Student: What is the target, and where does the antibody meet it?

Tutor: It is a carrier domain-containing protein from Lactobacillales, possibly just one domain of it. The site is mostly helical, with some loop residues.

Student: Here is the target sequence: MNIEKLLSGLVEEKVINDIIGNIEQFEYVPIKNLGVDSLALMELVLRIEEQAGIEIDFDEFEVDSVSTLNKISHFFNQSEELK

And the starting antibody Fv: VH: QVQLQQSGADLVRPGASVKLSCTASGFDITDTPMHWVKQRPEQGLEWIGRIIPENGSTKYAPKFQDKATLTADTSSNTAYLQLSSLTSEDTAVYYCGRDSFFDSWGQGTTLTVSS VL: DIVMTQSQKLMSTSVGDRVSITCKASQIIGTGLAWYQQKPGQSPKPLIYLIDMRFTGVPDRFTGSGSGTDFTLTINNVQSDDLADYFCLQIREFPFTFGAGTKLELK

Co-folded model of the target and the binder:
């Protein structure tokens, strides 16, 4: 998971740099408290699909499944479990 | 609406233990860290520690490592702070808070340890 | 541990004034800084996170600024409802640490 590519332009660069250097402190912080609003959330979902190589079913999609970086990381682990 | 409802004021004897509760409504505590803070007039606000209720992981300030135990019951949506071997230094108001930025605070629980 | 210092314990002001409350960290803390308001007998209320972001419902006369080790909460056009204690919090590293607070009172 490349945090810089996921968050660039959606979150201030100084915040992104702190996250990368301090992931334990930030991985459970709600992304709304990192500066991601509703519009940025839609772009973030598209970036997750592209970077993880998956399709997220928007009709069954729950905002809570991407509400933190910890939850977002789970999408990247799923691709390793499929053959 | 997000709310954190804490247990009521408690008066306890030195040497006892107490378990303070913080019940969440409007969100699931498995989605966020839960934090605890001690407040005394002369020492201000002191961070006790936090729990990740989803997996039970805890962090404590060194000062509270041997004093405090954080637990959570996800089925009742409740976080707990247990304080052991109580002394007069434990007389304080205790707050719970949601996530690292404390975007929601409980109303506080006053603990009095009588000498 | 990172020490958060609020050098002004008490500040006197008048309604309509502009007030600046400072917080200094003992080391560089990046963006993990927040501000809270507390009135007697009440729990703290969130004001600012990530140095300069207002929590939902916080009036825009509250602004945060600063970087590195030096941070400021500014209250423009002070109202009587703003008379309270104000304190900062760092979340850069464990243990999280609070400033001792600055009481704002009406002169």
């Amino acid at each position: 998971m490349n945090i810089e590519k996921l968050l660039s332009g959606l979150v201030e660069e100084k915040v992104i740099n702190d996250i990368i250097g301090n992931i334990e402190q930030f991985e459970y912080v709600p992304i709304k408290n990192l500066g991601v609003d509703s519009l940025a959330l839609m772009e973030l979902v598209l970036r997750i699909e592209e970077q993880a190589g998956i399709e997220i079913d928007f009709d069954e999609f729950e905002v809570d499944s991407v509400s933190t970086l910890n939850k977002i990381s789970h999408f990247f682990n799923q691709s390793e479990e499929l053959k | 609406q997000v709310q954190l409802q804490q247990s009521g004021a408690d008066l306890v004897r030195p040497g006892a233990s107490v378990k303070l509760s913080c019940t969440a409504s409007g969100f699931d505590i498995t989605d966020t860290p839960m934090h605890w803070v001690k407040q005394r007039p002369e020492q201000g606000l002191e961070w006790i520690g936090r729990i990740i209720p989803e997996n039970g992981s805890t962090k404590y300030a060194p000062k509270f490592q041997d004093k405090a135990t954080l637990t959570a019951d996800t089925s009742s949506n409740t976080a707990y702070l247990q304080l052991s071997s109580l002394t007069s230094e434990d007389t304080a108001v205790y707050y719970c808070g949601r996530d690292s930025f404390f975007d929601s605070w409980g109303q506080g629980t006053t603990l009095t340890v009588s000498s | 541990d990172i020490v958060m210092t609020q050098s002004q314990k008490l500040m006197s002001t008048s309604v309509g004034d502009r007030v600046s409350i400072t917080c200094k960290a003992s080391q560089i803390i990046g963006t993990g800084l927040a501000w809270y308001q507390q009135k007697p007998g009440q729990s703290p209320k969130p004001l600012i996170y990530l140095i300069d972001m207002r929590f939902t419902g916080v009036p825009d006369r509250f602004t945060g600024s600063g970087s590195g080790t030096d941070f400021t909460l500014t209250i423009n056009n002070v109202q009587s409802d703003d008379l309270a204690d104000y304190f900062c919090l760092q979340i850069r590293e464990f243990p999280f640490t609070f400033g001792a607070g600055t009481k704002l009172e009406l002169k």

How should I read the results?

Tutor: Every structure and binding effect here is computed by a model, not measured. H: and L: mark the antibody's heavy and light chains, each numbered sequentially, and unprefixed residues are the target's.

Student: The first mutant combines H:R50K, H:D99Y and L:F94Y. In CDR-H2, H:Arg50 grazes Glu24; in CDR-H3, H:Asp99 grazes Pro30; and in CDR-L3, L:Phe94 rests against Gln25. What happens?

Tutor: It is predicted to bind more weakly than the starting design. The model cannot place it reliably. Tyrosine may be too bulky at H:99, but no single mutation can be blamed.

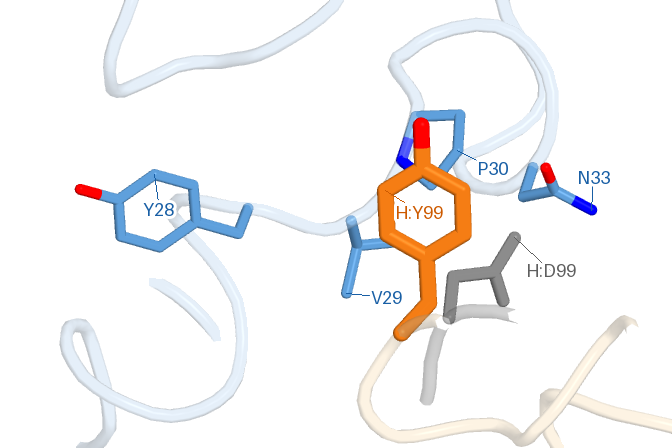
H:D99Y near Tyr28, Val29, Pro30 and Asn33, with the old side chain gray, the new one orange and target residues blue. These views use one predicted model apiece and draw its polar contacts as dashes; the discussion ignores those that don't recur across predictions.

Student: What about H:K59Y? That CDR-H2 lysine forms a salt bridge with Glu24.

Tutor: Predicted binding stays about the same, so we keep the start. The tyrosine finds no lasting contact, and L:Phe94 leaves Gln25. The salt bridge seems dispensable, perhaps because water competes for those charges.

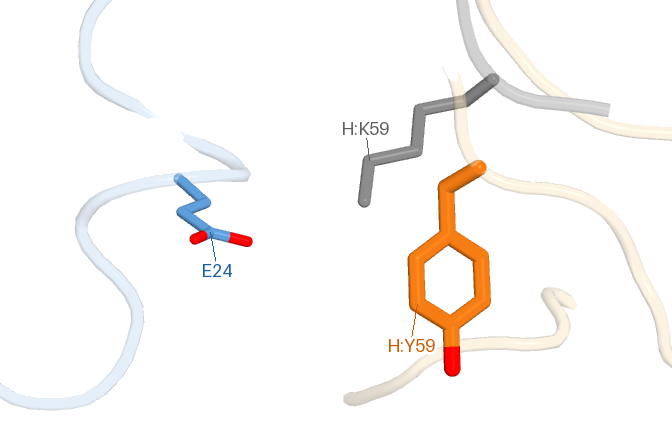
H:K59Y beside Glu24.

Student: Next come H:S100R, L:G30R and L:D52G. H:Ser100 in CDR-H3 brushes Gln25 and Val29, L:Gly30 in CDR-L1 brushes Asp18, and L:Asp52 in CDR-L2 brushes Lys14.

Tutor: This mutant is predicted to bind far more weakly, and its placement is uncertain. Long arginines may not fit where such small residues sat, even with an acidic partner nearby.

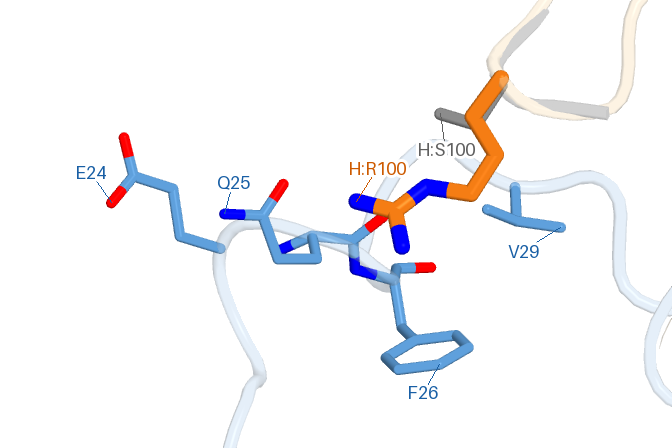
H:S100R laid onto the earlier pose, with Glu24, Gln25, Phe26 and Val29.

Student: And H:D99P alone, replacing the aspartate that grazes Pro30?

Tutor: The prediction is weaker binding, again without a dependable pose. Proline restricts the backbone and removes its amide hydrogen, which could distort CDR-H3.

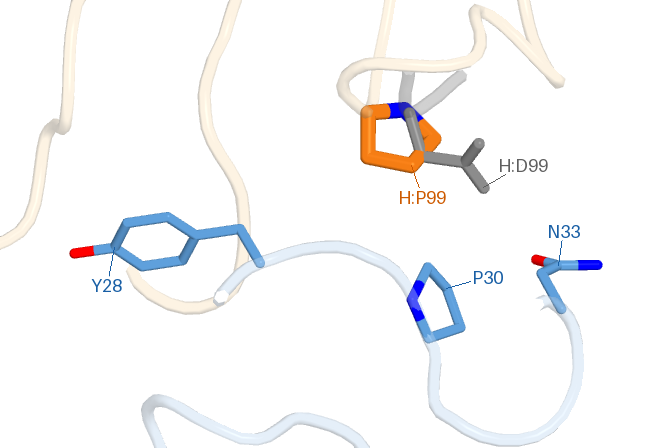
H:D99P near Tyr28, Pro30 and Asn33.

Student: In CDR-H1, H:Asp31 forms a salt bridge with Lys71 but sits near the like-charged Asp64. What does H:D31N do?

Tutor: It leaves predicted binding essentially unchanged. The neutral asparagine lies against Lys71. Losing an attraction and a repulsion together may roughly cancel out.

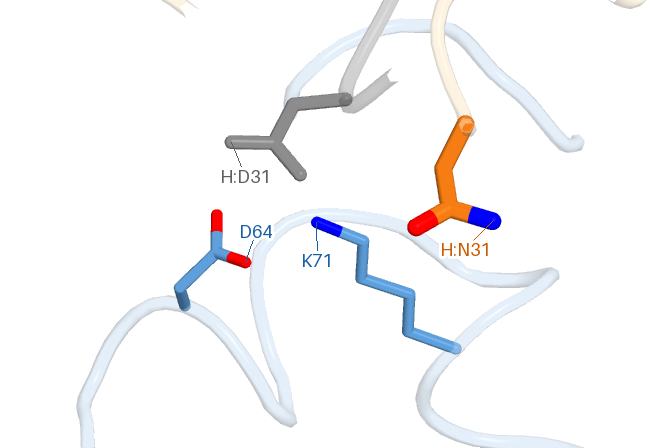
H:D31N with Asp64 and Lys71.

Student: Now L:Y49Q, L:L50F and L:E93S. The framework residue L:Tyr49 meets Asn33, L:Leu50 in CDR-L2 lies against Val15 and Leu34, and L:Glu93 in CDR-L3 skims Gln25.

Tutor: The mutant is predicted to bind about as tightly, so the start remains the best design so far. L:Gln49 and L:Ser93 keep their predecessors' partners, while L:Phe50 adds Phe26 and Val29. L:Met53 also reaches Leu34, and L:Ile91 reaches Phe26. The hydrophobic patch appears to accept a ring, but more contact need not bring a gain.

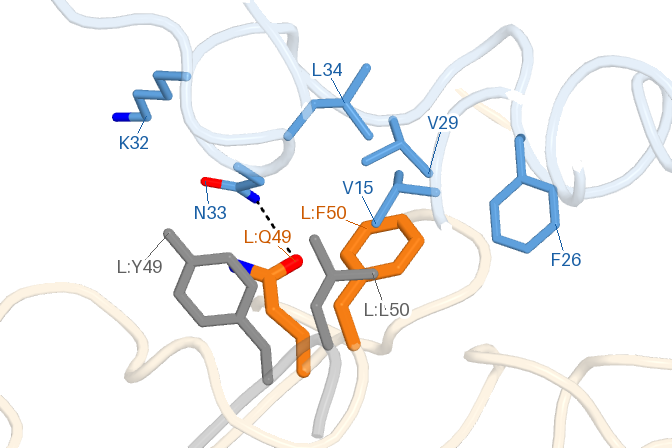
L:L50F and L:Y49Q among Val15, Phe26, Val29, Lys32, Asn33 and Leu34.

Student: How about H:F102L, L:R92H and L:F94S? H:Phe102 in CDR-H3 has no stable target contact. In CDR-L3, L:Arg92 forms a salt bridge with Asp18, and L:Phe94 rests against Gln25.

Tutor: Together they are predicted to bind far more tightly, and all three carry forward in the new best design so far. L:His92 gives up the salt bridge and hydrogen-bonds to Gln25 through its own backbone. L:Ile91 settles against Gln25, L:Ser94 only skims it, and H:Leu102 stays off the target. CDR-L3 may now sit better around Gln25, though this mutant cannot show which mutation is responsible.

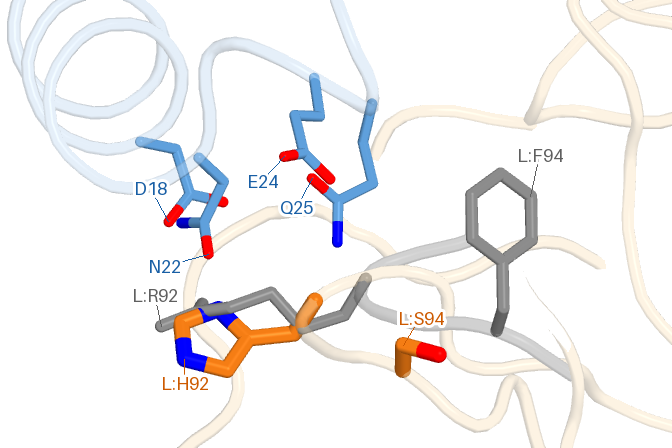
L:R92H and L:F94S with Asp18, Asn22, Glu24 and Gln25.

Student: In this design H:Asp99 lies against Val29. What does H:D99P do here?

Tutor: Compared with the best design so far, it is predicted to bind more weakly. The proline only brushes Tyr28 and Pro30. H:Ser100 and L:Ile91 stop nestling against Gln25, and L:His92 loses its hydrogen bond. That fits a change in loop shape spreading across the interface.

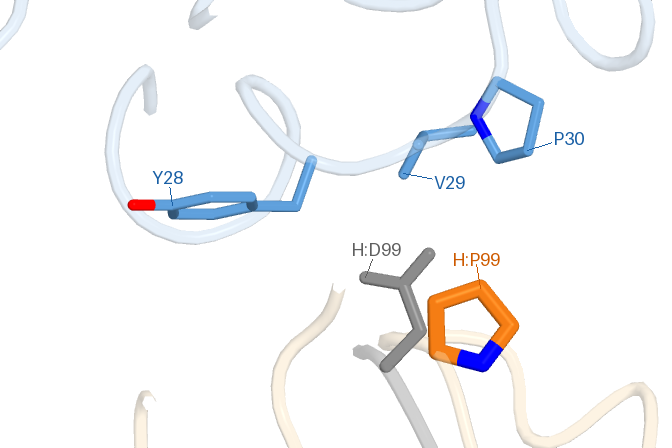
H:D99P near Tyr28, Val29 and Pro30.

Student: And L:M53F, where the CDR-L2 methionine just reaches Asn33?

Tutor: Predicted binding hardly changes, and the methionine stays. The ring skims Asn33, Leu34 and Gly35, probably too loosely to bury much hydrophobic surface.

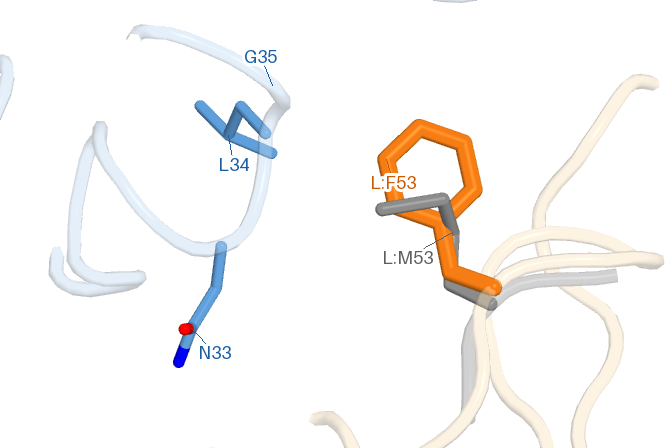
L:M53F beside Asn33, Leu34 and Gly35.

Student: Take H:T32I, L:G30A and L:I91V. H:Thr32 in CDR-H1 grazes Tyr28, L:Gly30 grazes Asp18, and L:Ile91 sits against Gln25 and Phe26.

Tutor: Much weaker binding is predicted. H:Ile32 has no lasting contact, L:Ala30 still grazes Asp18, and the shorter L:Val91 only brushes Gln25. H:Glu54 loses its hydrogen bond to Tyr28, while H:Asp99 and H:Ser100 loosen from Val29 and Gln25. New hydrogen bonds, from H:Asp103 to Asn33 and from the L:His92 backbone to Asn22, apparently cannot compensate. The interface seems to shift, though the cause is not isolated.

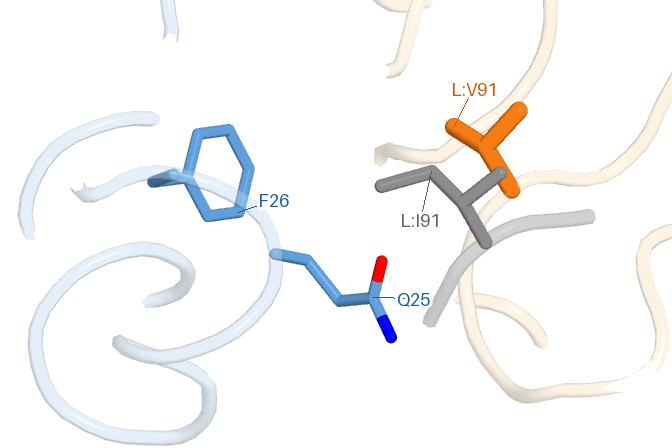
L:I91V with Gln25 and Phe26.

Student: What of H:P33A, H:D99R and L:G32R? H:Pro33 in CDR-H1 lies against Tyr28, H:Asp99 against Val29, and L:Gly32 in CDR-L1 is just within reach of Asp18.

Tutor: The mutant is predicted to bind far more weakly, with no trustworthy pose. Either arginine could crowd the interface, and alanine offers Tyr28 less surface than a proline ring.

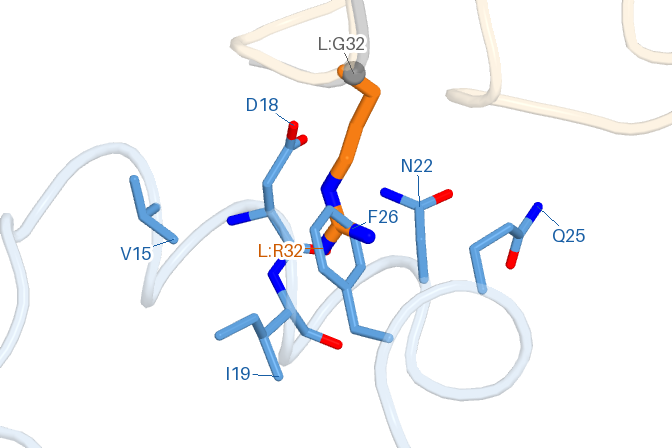
L:G32R laid onto the earlier pose, with Val15, Asp18, Ile19, Asn22, Gln25 and Phe26.

Student: Then there are H:S100P, L:I91D and L:H92R. H:Ser100 lies against Gln25 and hydrogen-bonds to its backbone, L:Ile91 meets Gln25 and Phe26, and L:His92 has its backbone bond to Gln25.

Tutor: This one is predicted to bind more weakly. H:Pro100 sits against Val29 and Pro30, and L:Asp91 merely grazes Gln25. L:Arg92 regains the Asp18 salt bridge and bonds to Asn22 through its backbone, and L:Tyr49 gains a hydrogen bond to Asn33. However, H:Asp99 leaves Val29 and H:Phe101 leaves Phe26. The hold on Gln25 and Phe26 seems worth more than those gains.

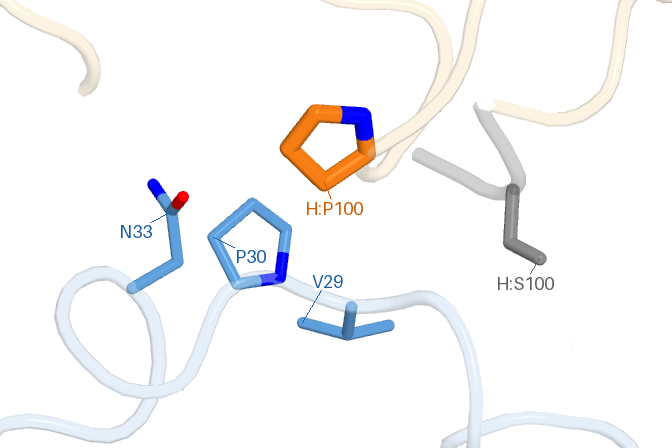
H:S100P with Val29, Pro30 and Asn33, the old binder laid onto the new pose.

Student: H:Arg50 only grazes Glu24. How does H:R50H fare?

Tutor: It is predicted to bind more weakly. The histidine makes no steady contact, and L:His92 loses its bond to Gln25. Arginine may support the neighbouring loops or supply useful charge near Glu24, but its slight contact doesn't explain the result.

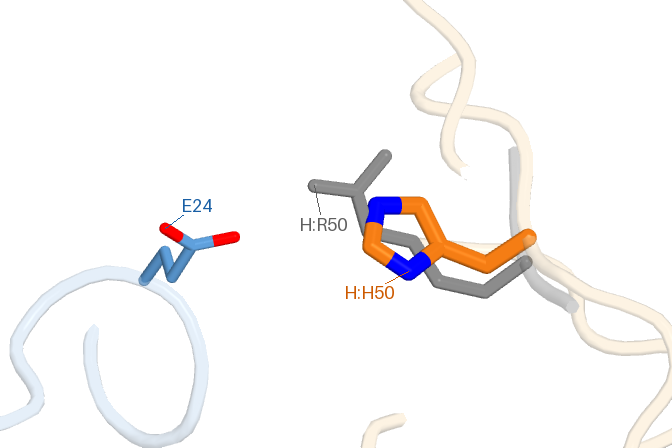
H:R50H near Glu24.

Student: Consider H:P33R, H:S100A and L:L50R. H:Pro33 meets Tyr28, H:Ser100 hydrogen-bonds to the Gln25 backbone, and L:Leu50 sits against Val15, Phe26 and Leu34.

Tutor: Binding is predicted to be much weaker, and the model settles on no clear pose. Arginine at L:50 would bring charge into a hydrophobic patch, alanine lacks serine's hydroxyl, and H:Arg33 may crowd Tyr28. Any of these could contribute.

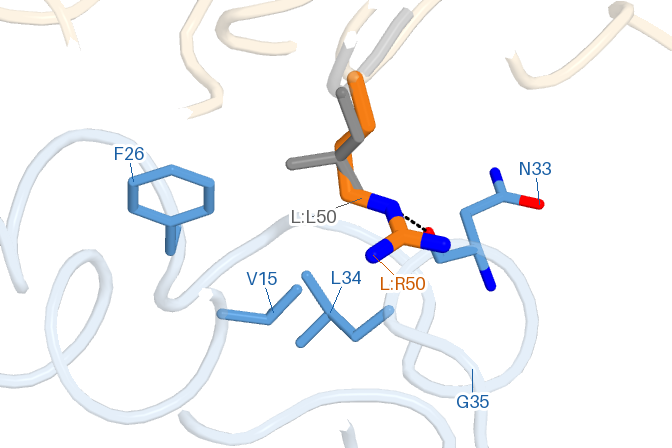
L:L50R among Val15, Phe26, Asn33, Leu34 and Gly35.

Student: What about L:H92Y alone? The histidine bonds to Gln25 through its backbone.

Tutor: That mutant is predicted to bind far more weakly. Tyrosine only brushes Asn22 and Gln25, and the bond is gone. A side chain can govern where its backbone sits, and the larger ring may hold this loop out of position.

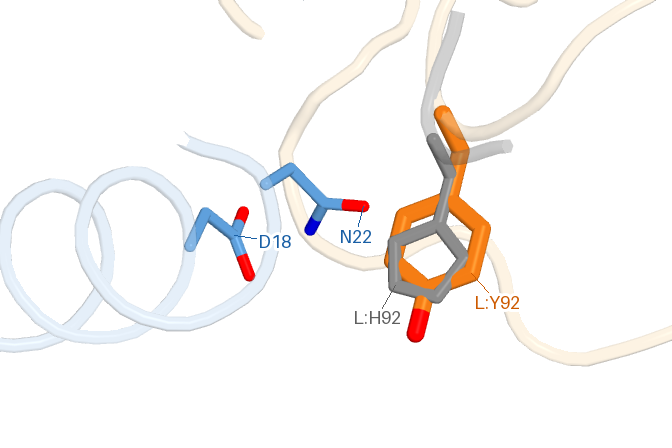
L:H92Y near Asp18 and Asn22.

Student: And L:S94F, restoring the original phenylalanine where serine skims Gln25?

Tutor: It is predicted to bind more tightly and becomes the best design so far. The ring rests against Gln25, and L:Ile91 trades close packing with Gln25 for a hydrogen bond from its own backbone. The ring probably helps enclose the glutamine. This suggests that the earlier gain came from L:R92H, H:F102L or both, despite L:F94S.

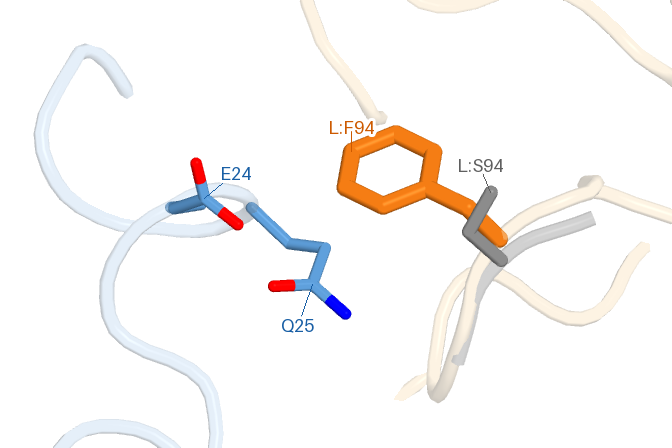
L:S94F with Glu24 and Gln25.

Student: Which design comes out best overall?

Tutor: That last one, which differs from the start only by H:F102L and L:R92H. It is predicted to bind far more tightly than the start, with moderate confidence in the modelled interface. Its sequence is: VH: QVQLQQSGADLVRPGASVKLSCTASGFDITDTPMHWVKQRPEQGLEWIGRIIPENGSTKYAPKFQDKATLTADTSSNTAYLQLSSLTSEDTAVYYCGRDSFLDSWGQGTTLTVSS VL: DIVMTQSQKLMSTSVGDRVSITCKASQIIGTGLAWYQQKPGQSPKPLIYLIDMRFTGVPDRFTGSGSGTDFTLTINNVQSDDLADYFCLQIHEFPFTFGAGTKLELK

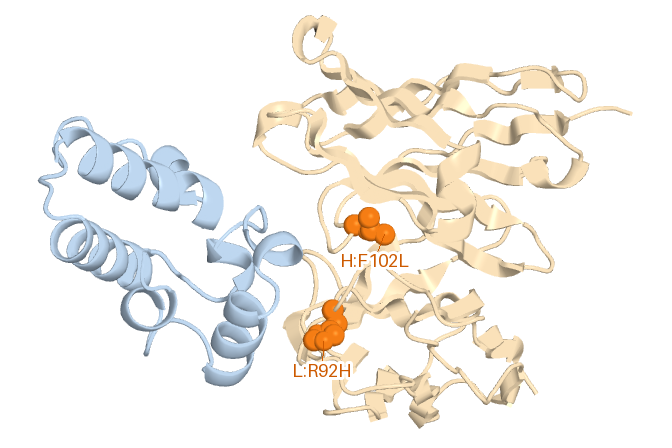
The final complex, with the target pale blue, the binder pale orange and side chains that differ from the start as orange spheres.

Student: So what does this target want from a binder?

Tutor: The predictions favor enclosing Gln25, with hydrogen bonds from H:Ser100 and the backbones of L:Ile91 and L:His92, and the rings of L:Phe94 and L:Phe96 alongside. Histidine does much better than tyrosine at L:92, and phenylalanine better than serine at L:94.

They also favor hydrophobic side chains at L:50 and H:101, covering Val15, Phe26, Val29 and Leu34. H:Pro33, H:Ile52 and H:Glu54 hold Tyr28, and L:Thr31 hydrogen-bonds to Asp18, though none of these is tested alone. The salt bridges to Glu24 and Lys71 appear optional, at least in the starting design.

Keep H:Arg50 and H:Asp99, and avoid proline at H:99. Be wary of arginine in place of small or hydrophobic interface residues, although that warning rests on combined mutations. Here, a close fit around Gln25 and Phe26 appears to matter more than added charge pairs.